The target was an ArsR family transcriptional regulator from Enterobacterales. Its binding site consisted mostly of loops, with a few strand and helix residues, and offered a mixture of aromatic, aliphatic and positively charged side chains.

Target sequence: MTHGVHAKVSTPVHLRKARTCYDHLAGEVAVKIYDSLCQQQWITENGSMITLSGIQYFHEMGIDVPSKHSRKICCACLDWSERRFHLGGYVGAALFSLYESKGWLTRHLGYREVTITEKGYAAFKTHFHI

The starting design, a 92-residue minibinder: QNKIYYFDKDKVNVETIKKFIVDFLIKNLGFTEEELGEVEILLANLEGDQSKVEFEFKDVFVNVEITKDYIDFDILYYKDGKDKYKYIRALL

Structure prediction before any mutation:
């Protein structure tokens, strides 16, 4: 397979669903969340900016979006396995921390894998319709 | 295996990262230079505090994520008729 990454080289199933990327969530779930944020118009379609309604929504979740920060407030991060975007930047990291603190997912020290809890699946359905 | 890797933070660039990857693929995963073929850089963004590089060899794809504290490598490779995965972290 000269194009193995394209066709046959696949990410292990347990990593495809959810994994870490820097300090934000990656994988199928993260892509679905990103798409939901775009669809609900809380971020722009290119993922570079948060809308006014997005700022209010994140605030209601417990995330204060700063007006200025040394890192990008949000950005589209290409998921190396899904070849789709997931949310990076300050808000991407803040969301990941929030998910963990709420018990919606569990990180595993020394592993890329992230486990989504039953509470997490319910919360993601409620907040992101996924 | 939880072997700890180190990388010189003053020498972080595409060429040194590529050399590290090639060395790892040969010494730890059993590739030869001939089997790897020519490398292609699919993505390289080394600006900012979260940099990303993607490398493609004949039967290998490597995602590289760089922070101020570490470099993470995700290695997808085809060998012995199977798709395989290896994750390593190098400390800066």
């Amino acid at each position: 397979m000269t194009h193995g990454v394209h066709a046959k080289v696949s990410t292990p199933v347990h990593l495809r669903k959810a994994r870490t990327c820097y300090d934000h969530l990656a994988g199928e779930v993260a892509v679905k969340i990103y798409d939901s944020l775009c669809q609900q118009q809380w971020i722009t379609e290119n993922g570079s900016m948060i809308t006014l309604s997005g700022i209010q929504y994140f605030h209601e979740m417990g995330i204060d979006v700063p007006s200025k920060h040394s890192r990008k407030i949000c950005c589209a991060c290409l998921d190396w396995s899904e070849r789709r975007f997931h949310l990076g930047g300050y808000v991407g990291a803040a969301l990941f921390s929030l998910y963990e603190s709420k018990g919606w997912l569990t990180r595993h020290l020394g592993y890329r894998e992230v486990t989504i809890t039953e509470k997490g699946y319910a919360a993601f359905k409620t907040h992101f319709h996924i | 295996q939880n072997k700890i890797y180190y990388f010189d933070k003053d020498k972080v660039n595409v060429e040194t990262i590529k050399k590290f990857i090639v060395d790892f693929l040969i010494k730890n995963l059993g590739f030869t230079e001939e089997e790897l073929g020519e490398v292609e850089i699919l993505l390289a963004n080394l600006e900012g505090d979260q940099s990303k590089v993607e490398f493609e060899f004949k039967d290998v794809f490597v995602n590289v994520e760089i922070t101020k504290d570490y470099i993470d490598f995700d290695i997808l490779y085809y060998k012995d008729g199977k798709d395989k995965y290896k994750y390593i972290r190098a400390l800066l």

All structures and all changes in binding described here were computed, and none was checked by experiment. Below, target residues are always identified as such, and all others belong to the binder.

The first mutant changed glutamate 54 to glutamine in strand 3, where Glu54 formed a salt bridge with the target's Arg83. Its predicted affinity was far lower than that of the starting design, and it could not be placed reliably on the target. Glutamine has nearly the shape of glutamate but no charge, so the charge probably mattered.

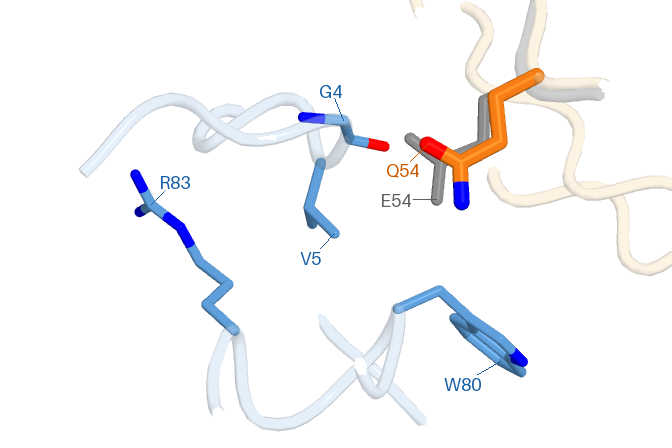
Glutamate 54 to glutamine near target Trp80 and Arg83, with the old side chain gray, the new one orange and target residues blue. Here and below, any dashes link polar atoms that lie close in one sampled model; the text goes by what most predictions agree on, which may be fewer bonds.

Another mutant altered the same salt-bridging residue, taking glutamate 54 to arginine. This made for a much worse predicted binder, with no dependable binding mode. Arginine removed the negative charge too, and presumably added repulsion from the target's Arg83.

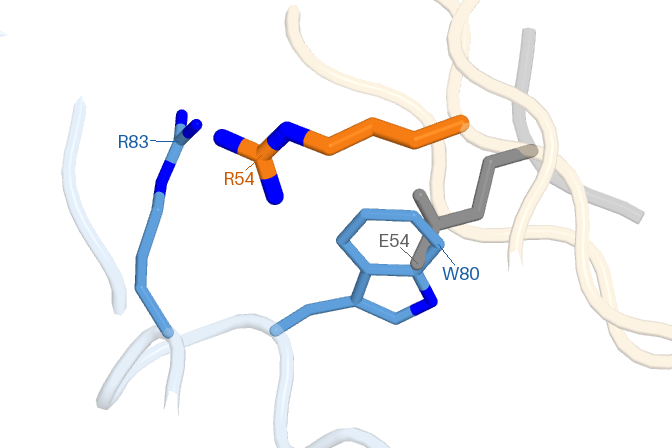
Glutamate 54 to arginine, with target Trp80 and Arg83.

Glutamate 54 to arginine was then combined with aspartate 49 to glutamate, valine 60 to asparagine and tyrosine 85 to asparagine. Loop residue Asp49 grazed the target's Arg71, Val60 in strand 4 had no lasting contact, and Tyr85 in strand 6 rested on the target's Pro12 and Leu15. Computed affinity diminished sharply, and the complex became uncertain. Arg54 had been damaging enough alone, so the other substitutions could not be judged.

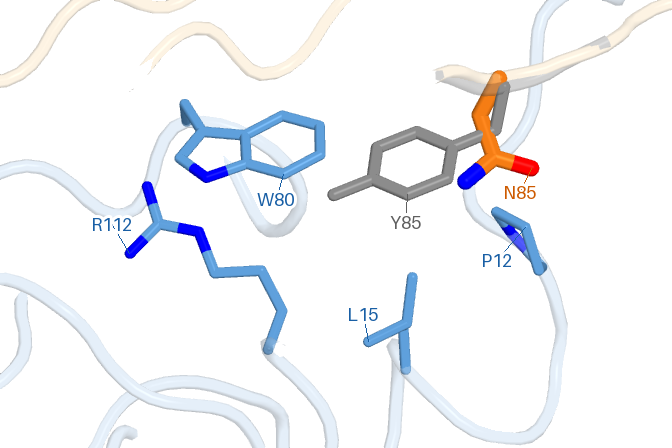
Tyrosine 85 to asparagine, overlaid on the earlier pose, with target Pro12, Leu15, Trp80 and Arg112.

The next mutant paired leucine 43 to phenylalanine, at a strand 2 position without steady target contact, with aspartate 49 to tyrosine, beside the target's Arg71. Its modelled affinity seemed about the same as the starting design's, and it was not kept. Phe43 stayed out of the interface, while Tyr49 lay against the target's Arg71. Aromatic rings often pair well with arginine, but this mutant showed no net benefit.

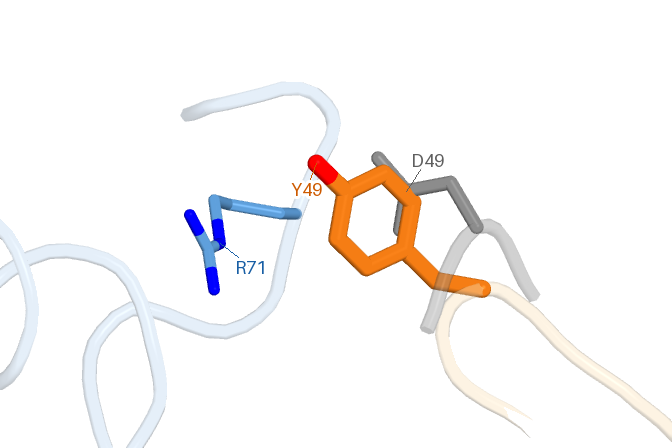
Aspartate 49 to tyrosine, with target Arg71.

Four substitutions came together next: glutamate 65 to alanine, threonine 67 to aspartate, aspartate 74 to asparagine and tyrosine 85 to tryptophan. Glu65 in strand 4 and Asp74 in strand 5 both formed salt bridges with the target's Arg112. Between them, the four residues also touched the target's Pro12, Leu15, Cys21, Tyr22 and Trp80. The result was a far worse predicted binder, lacking a well-defined position. Removing two acidic partners of one arginine was a plausible cause, though not an isolated one.

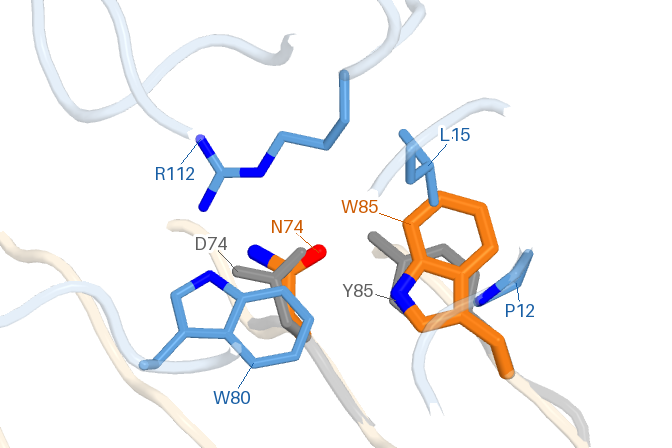
Tyrosine 85 to tryptophan and aspartate 74 to asparagine, overlaid on the earlier pose, with target Pro12, Leu15, Trp80 and Arg112.

Leucine 76 to phenylalanine changed a strand 5 residue nestled among the target's Val9, Thr11 and Trp80. Expected affinity fell steeply, and no convincing complex emerged. Both side chains are hydrophobic, so the larger, flatter ring probably did not fit.

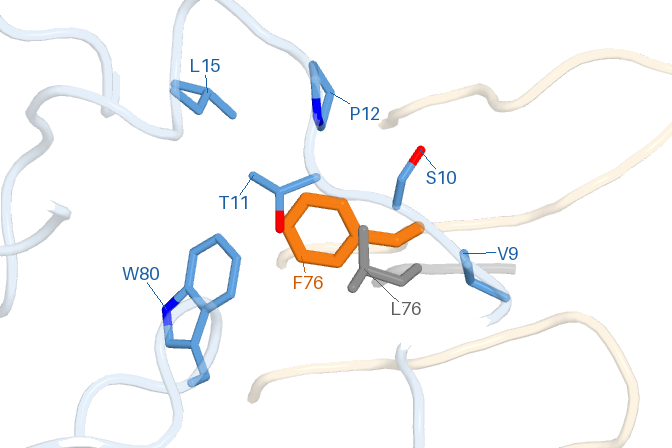
Leucine 76 to phenylalanine, with target Val9, Thr11 and Trp80.

Lysine 58 to arginine, in a loop, was tried with valine 60 to leucine. Neither original residue touched the target consistently. Predicted affinity appeared unchanged, so the starting design stood. Arg58 only brushed the target's Lys8, Leu60 found no partner, and Glu65 lost contact with the target's Cys21. These conservative substitutions were probably too peripheral to matter much.

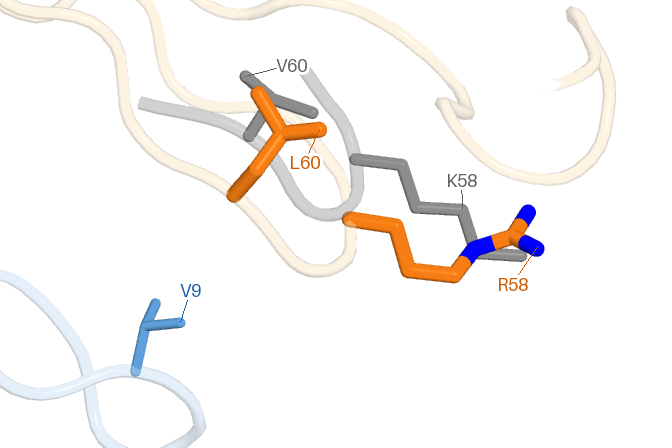
Lysine 58 to arginine and valine 60 to leucine, with target Val9.

Aspartate 74 to tryptophan replaced a residue that lay against the target's Trp80 and paired with its Arg112. It made for a much poorer binder in the prediction, with no trustworthy placement. The substitution removed a charge and added considerable bulk, and either could have been responsible.

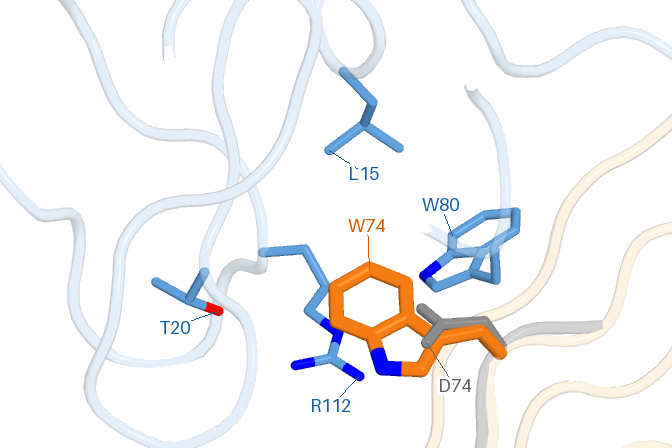
Aspartate 74 to tryptophan, overlaid on the earlier pose, with target Leu15, Thr20, Trp80 and Arg112.

Serine 51 to glutamate was paired with threonine 67 to valine. Ser51 in strand 3 made a backbone hydrogen bond to the target's Tyr22, and loop residue Thr67 leaned on the same tyrosine. Predicted affinity improved, and this mutant became the best design so far. Val67 kept its contact with the target's Tyr22, but Glu51 had no steady partner. Gln50 and Glu65 also slipped off that tyrosine, and Glu65 off the target's Cys21. Valine's nonpolar surface may have suited the ring, but the contacts did not explain the gain.

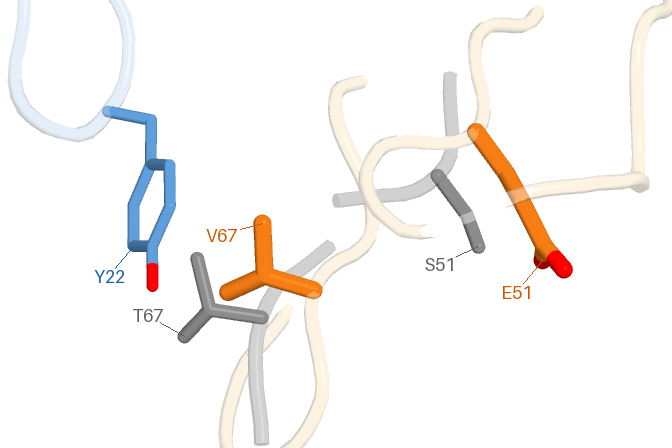
Threonine 67 to valine and serine 51 to glutamate, with target Tyr22.

With Glu51 and Val67 carried forward, aspartate 83 to threonine altered a strand 6 residue that hydrogen-bonded to the target's Ser10. Modelled affinity was lower than that of the best design so far. Thr83 still touched the serine but made no hydrogen bond, and Leu76 lost contact with the target's Thr11. Simple contact apparently did not compensate for the polar bond.

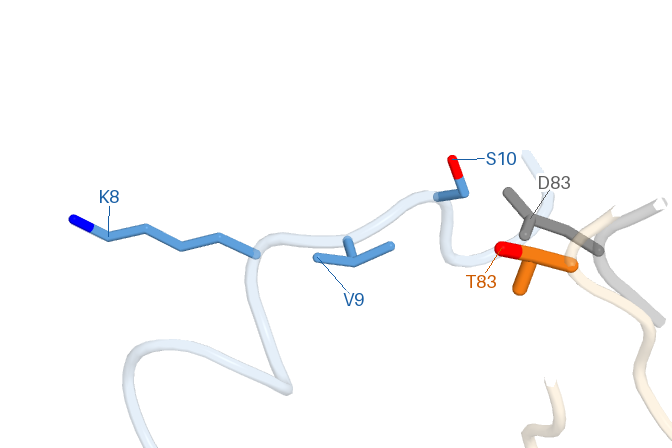
Aspartate 83 to threonine, with target Lys8, Val9 and Ser10.

The following mutant combined aspartate 49 to glutamate, glutamate 65 to lysine, valine 67 to isoleucine and tyrosine 87 to phenylalanine. Asp49 now had no stable contact, and Val67 touched the target's Tyr22. The target's Arg112 formed a salt bridge with Glu65 and lay against Tyr87 of strand 6. The combination made for a far weaker predicted binder whose orientation was unresolved. Lysine near arginine was probably repulsive, although the other substitutions may have contributed.

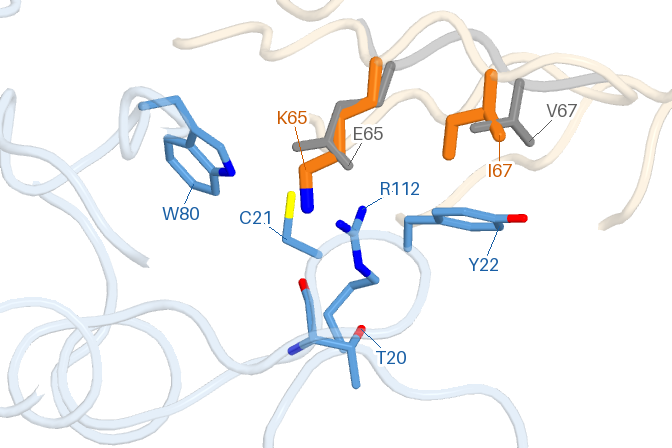
Glutamate 65 to lysine and valine 67 to isoleucine, overlaid on the earlier pose, with target Cys21, Tyr22 and Arg112.

Asparagine 63 to aspartate and glutamate 65 to aspartate both lay in strand 4, where Asn63 touched the target's Trp80 and Glu65 paired with its Arg112. Computed affinity diminished relative to the best design so far. Asp63 stayed on the tryptophan and Gln50 regained the target's Tyr22, but Asp65 made no steady contact. Being one methylene shorter, it probably could not reach the arginine.

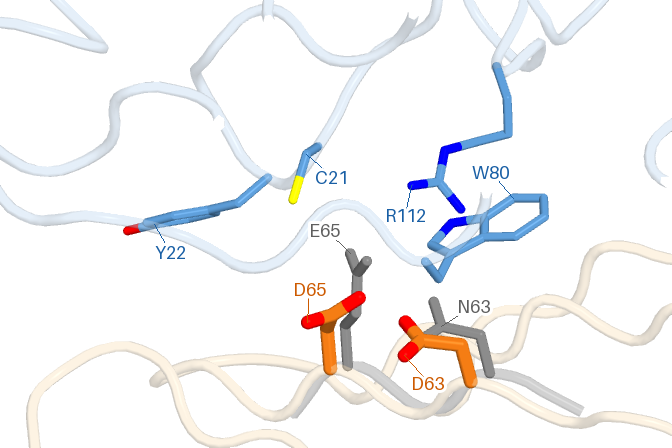
Glutamate 65 to aspartate and asparagine 63 to aspartate, with target Cys21, Tyr22, Trp80 and Arg112.

Glutamate 56 to aspartate shortened a strand 3 residue that touched the target's His6 and Ala7 and hydrogen-bonded to that alanine's backbone. The mutant's predicted affinity was far lower, and its bound structure was unreliable. Reduced reach may have cost the hydrogen bond, in a design where the longer side chain was making it.

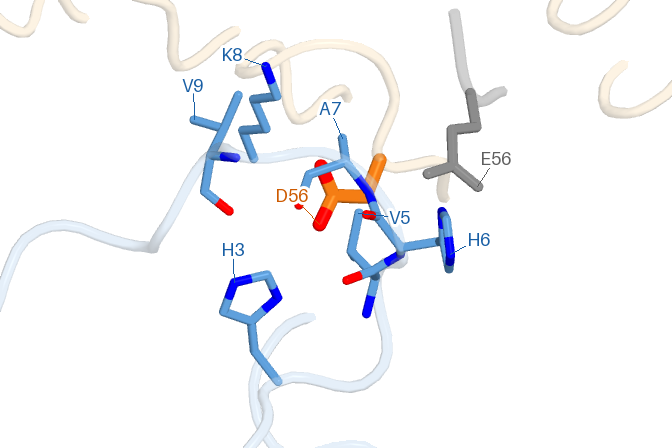
Glutamate 56 to aspartate, overlaid on the earlier pose, with target Val5, His6 and Ala7.

Aspartate 49 to lysine came with leucine 76 to isoleucine. Asp49 had no regular partner, whereas Leu76 sat among the target's Val9, Thr11 and Trp80. The pair made for a much worse modelled binder, with no clear docking arrangement. Isoleucine branches closer to the backbone and may have fitted poorly, while lysine may have been repelled by the target's Arg71. The two effects could not be separated.

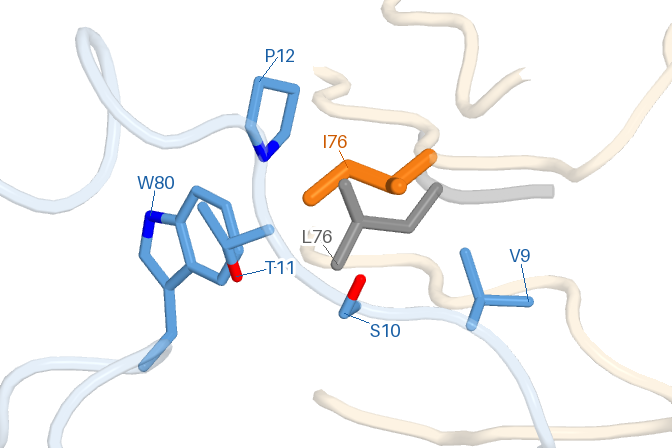
Leucine 76 to isoleucine, overlaid on the earlier pose, with target Val9, Thr11 and Trp80.

Lysine 52 to glutamine changed a strand 3 residue in glancing contact with the target's Cys21, Cys77 and Leu78. Predicted affinity was roughly retained, and the best design so far stayed in place. Gln52 only skimmed the target's Leu78 and Trp80, and the lysine's charge seemed to have contributed little.

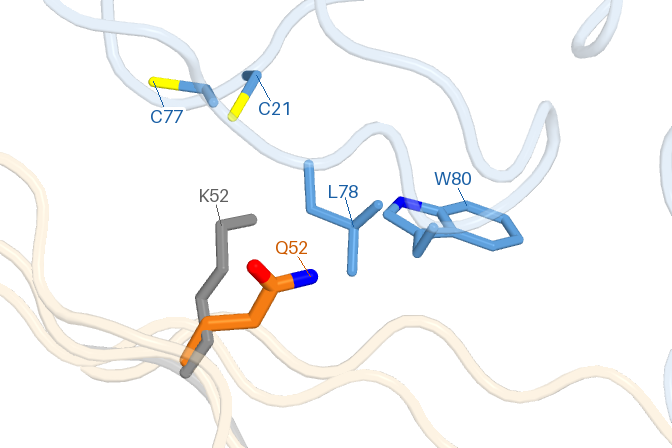
Lysine 52 to glutamine, with target Cys21, Cys77, Leu78 and Trp80.

Glutamine 50 to methionine replaced a loop residue that lightly touched the target's Cys21, Tyr22, His24 and Cys77. Computed affinity was higher, and Met50 was carried forward. It settled against the target's Cys21 and Tyr22, where a flexible, nonpolar side chain probably suited the sulfur and ring better than an amide did. Elsewhere, Asp49, Asp72 and Tyr85 gained packing against the target's Arg71, Arg112 and Trp80, respectively.

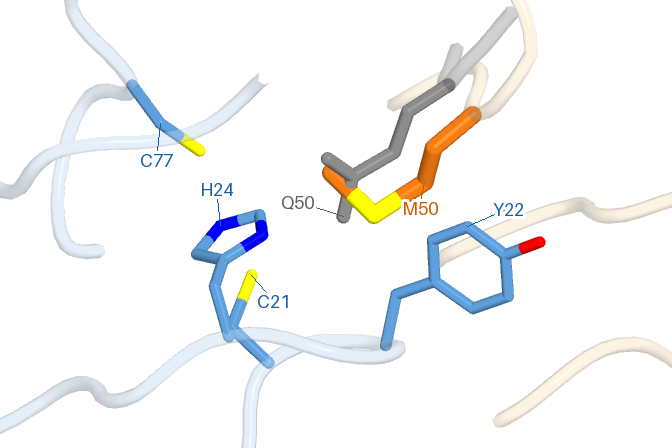
Glutamine 50 to methionine, with target Cys21, Tyr22, His24 and Cys77.

Valine 67 to isoleucine then enlarged a side chain resting on the target's Tyr22. It made for a far worse predicted binder than the best design so far. Ile67 still touched the tyrosine, but Tyr85 lost contact with the target's Trp80. The extra carbon may have nudged the binder out of position, although the contacts hardly accounted for so large a drop.

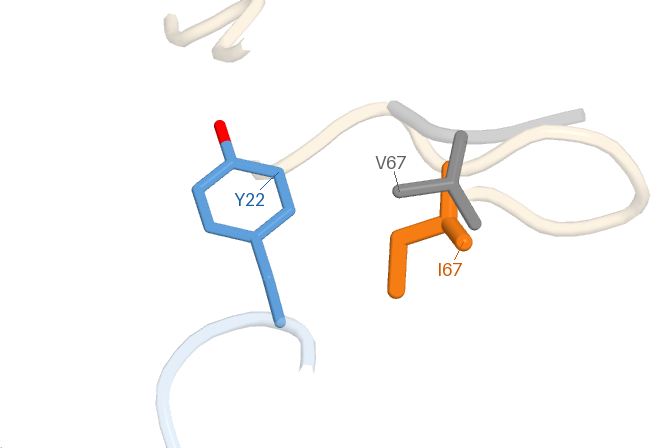
Valine 67 to isoleucine, with target Tyr22.

Another mutant combined aspartate 49 to tyrosine, lysine 52 to glutamine, glutamate 56 to aspartate and valine 67 to threonine. At this stage Asp49 formed a salt bridge with the target's Arg71, and Val67 lay on its Tyr22. Lys52 merely grazed the target's Cys77 and Leu78, as Glu56 did its Val5 and His6. Predicted affinity improved, and all four substitutions were kept.

Tyr49 lay against the target's Arg71 and hydrogen-bonded to its Ser70, while Glu47 took over the salt bridge. Gln52 hydrogen-bonded to the backbone of the target's Leu78, Asp56 touched its His6, and Thr67 stayed on its Tyr22. Glu65 gained a hydrogen bond to that tyrosine's backbone and contact with the target's Cys21, which Met50 lost. No single substitution could be credited. Asp56, so damaging earlier, may have been tolerated because Glu56 was no longer making its hydrogen bond. A substitution's effect can thus depend on the design around it.

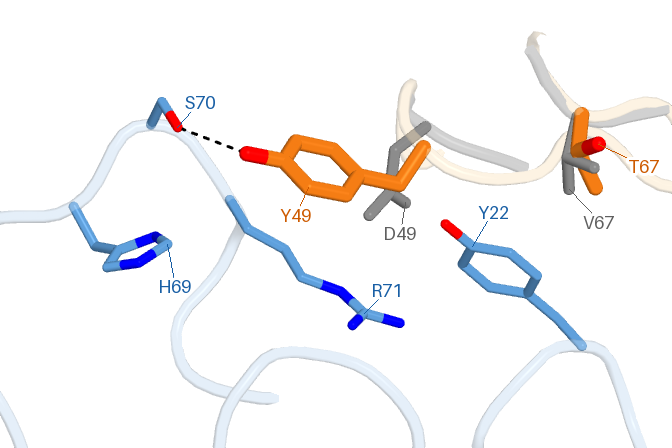
Aspartate 49 to tyrosine and valine 67 to threonine, with target Tyr22, His69, Ser70 and Arg71.

This mutant was the best overall and was predicted to bind far better than the starting design, through a confidently modelled interface. It carried Tyr49, Met50, Glu51, Gln52 and Asp56, with position 67 restored to threonine.

Final sequence: QNKIYYFDKDKVNVETIKKFIVDFLIKNLGFTEEELGEVEILLANLEGYMEQVEFDFKDVFVNVEITKDYIDFDILYYKDGKDKYKYIRALL

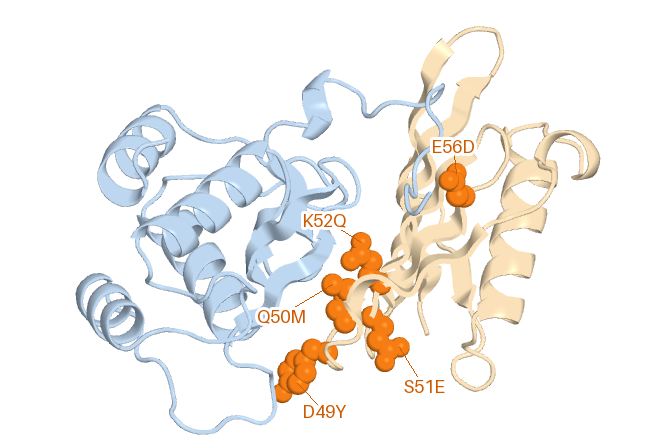
The final complex, with the target pale blue, the binder pale orange and side chains that differ from the start as orange spheres.

Overall, the predictions favored a binder that met the target's arginines with acidic side chains: Glu54 for target Arg83, Glu47 for target Arg71, and Glu65, Asp72 and Asp74 for target Arg112. Beside these, Phe61, Asn63, Leu76 and Tyr85 surrounded the target's Trp80, and aspartate was preferred to threonine at position 83. The clearest single gain came from nonpolar methionine at position 50, against the target's Tyr22. An aromatic side chain with a hydroxyl at position 49 and an amide at position 52 were favored only as part of a combination.

The predictions argued against neutralizing or reversing the charge at position 54, and against bulky rings at positions 74 and 76. Every mutant that replaced Glu65 also fared worse, though each carried other substitutions. They favored keeping position 67 as small as threonine or valine, and checking what an acidic side chain reached before shortening it.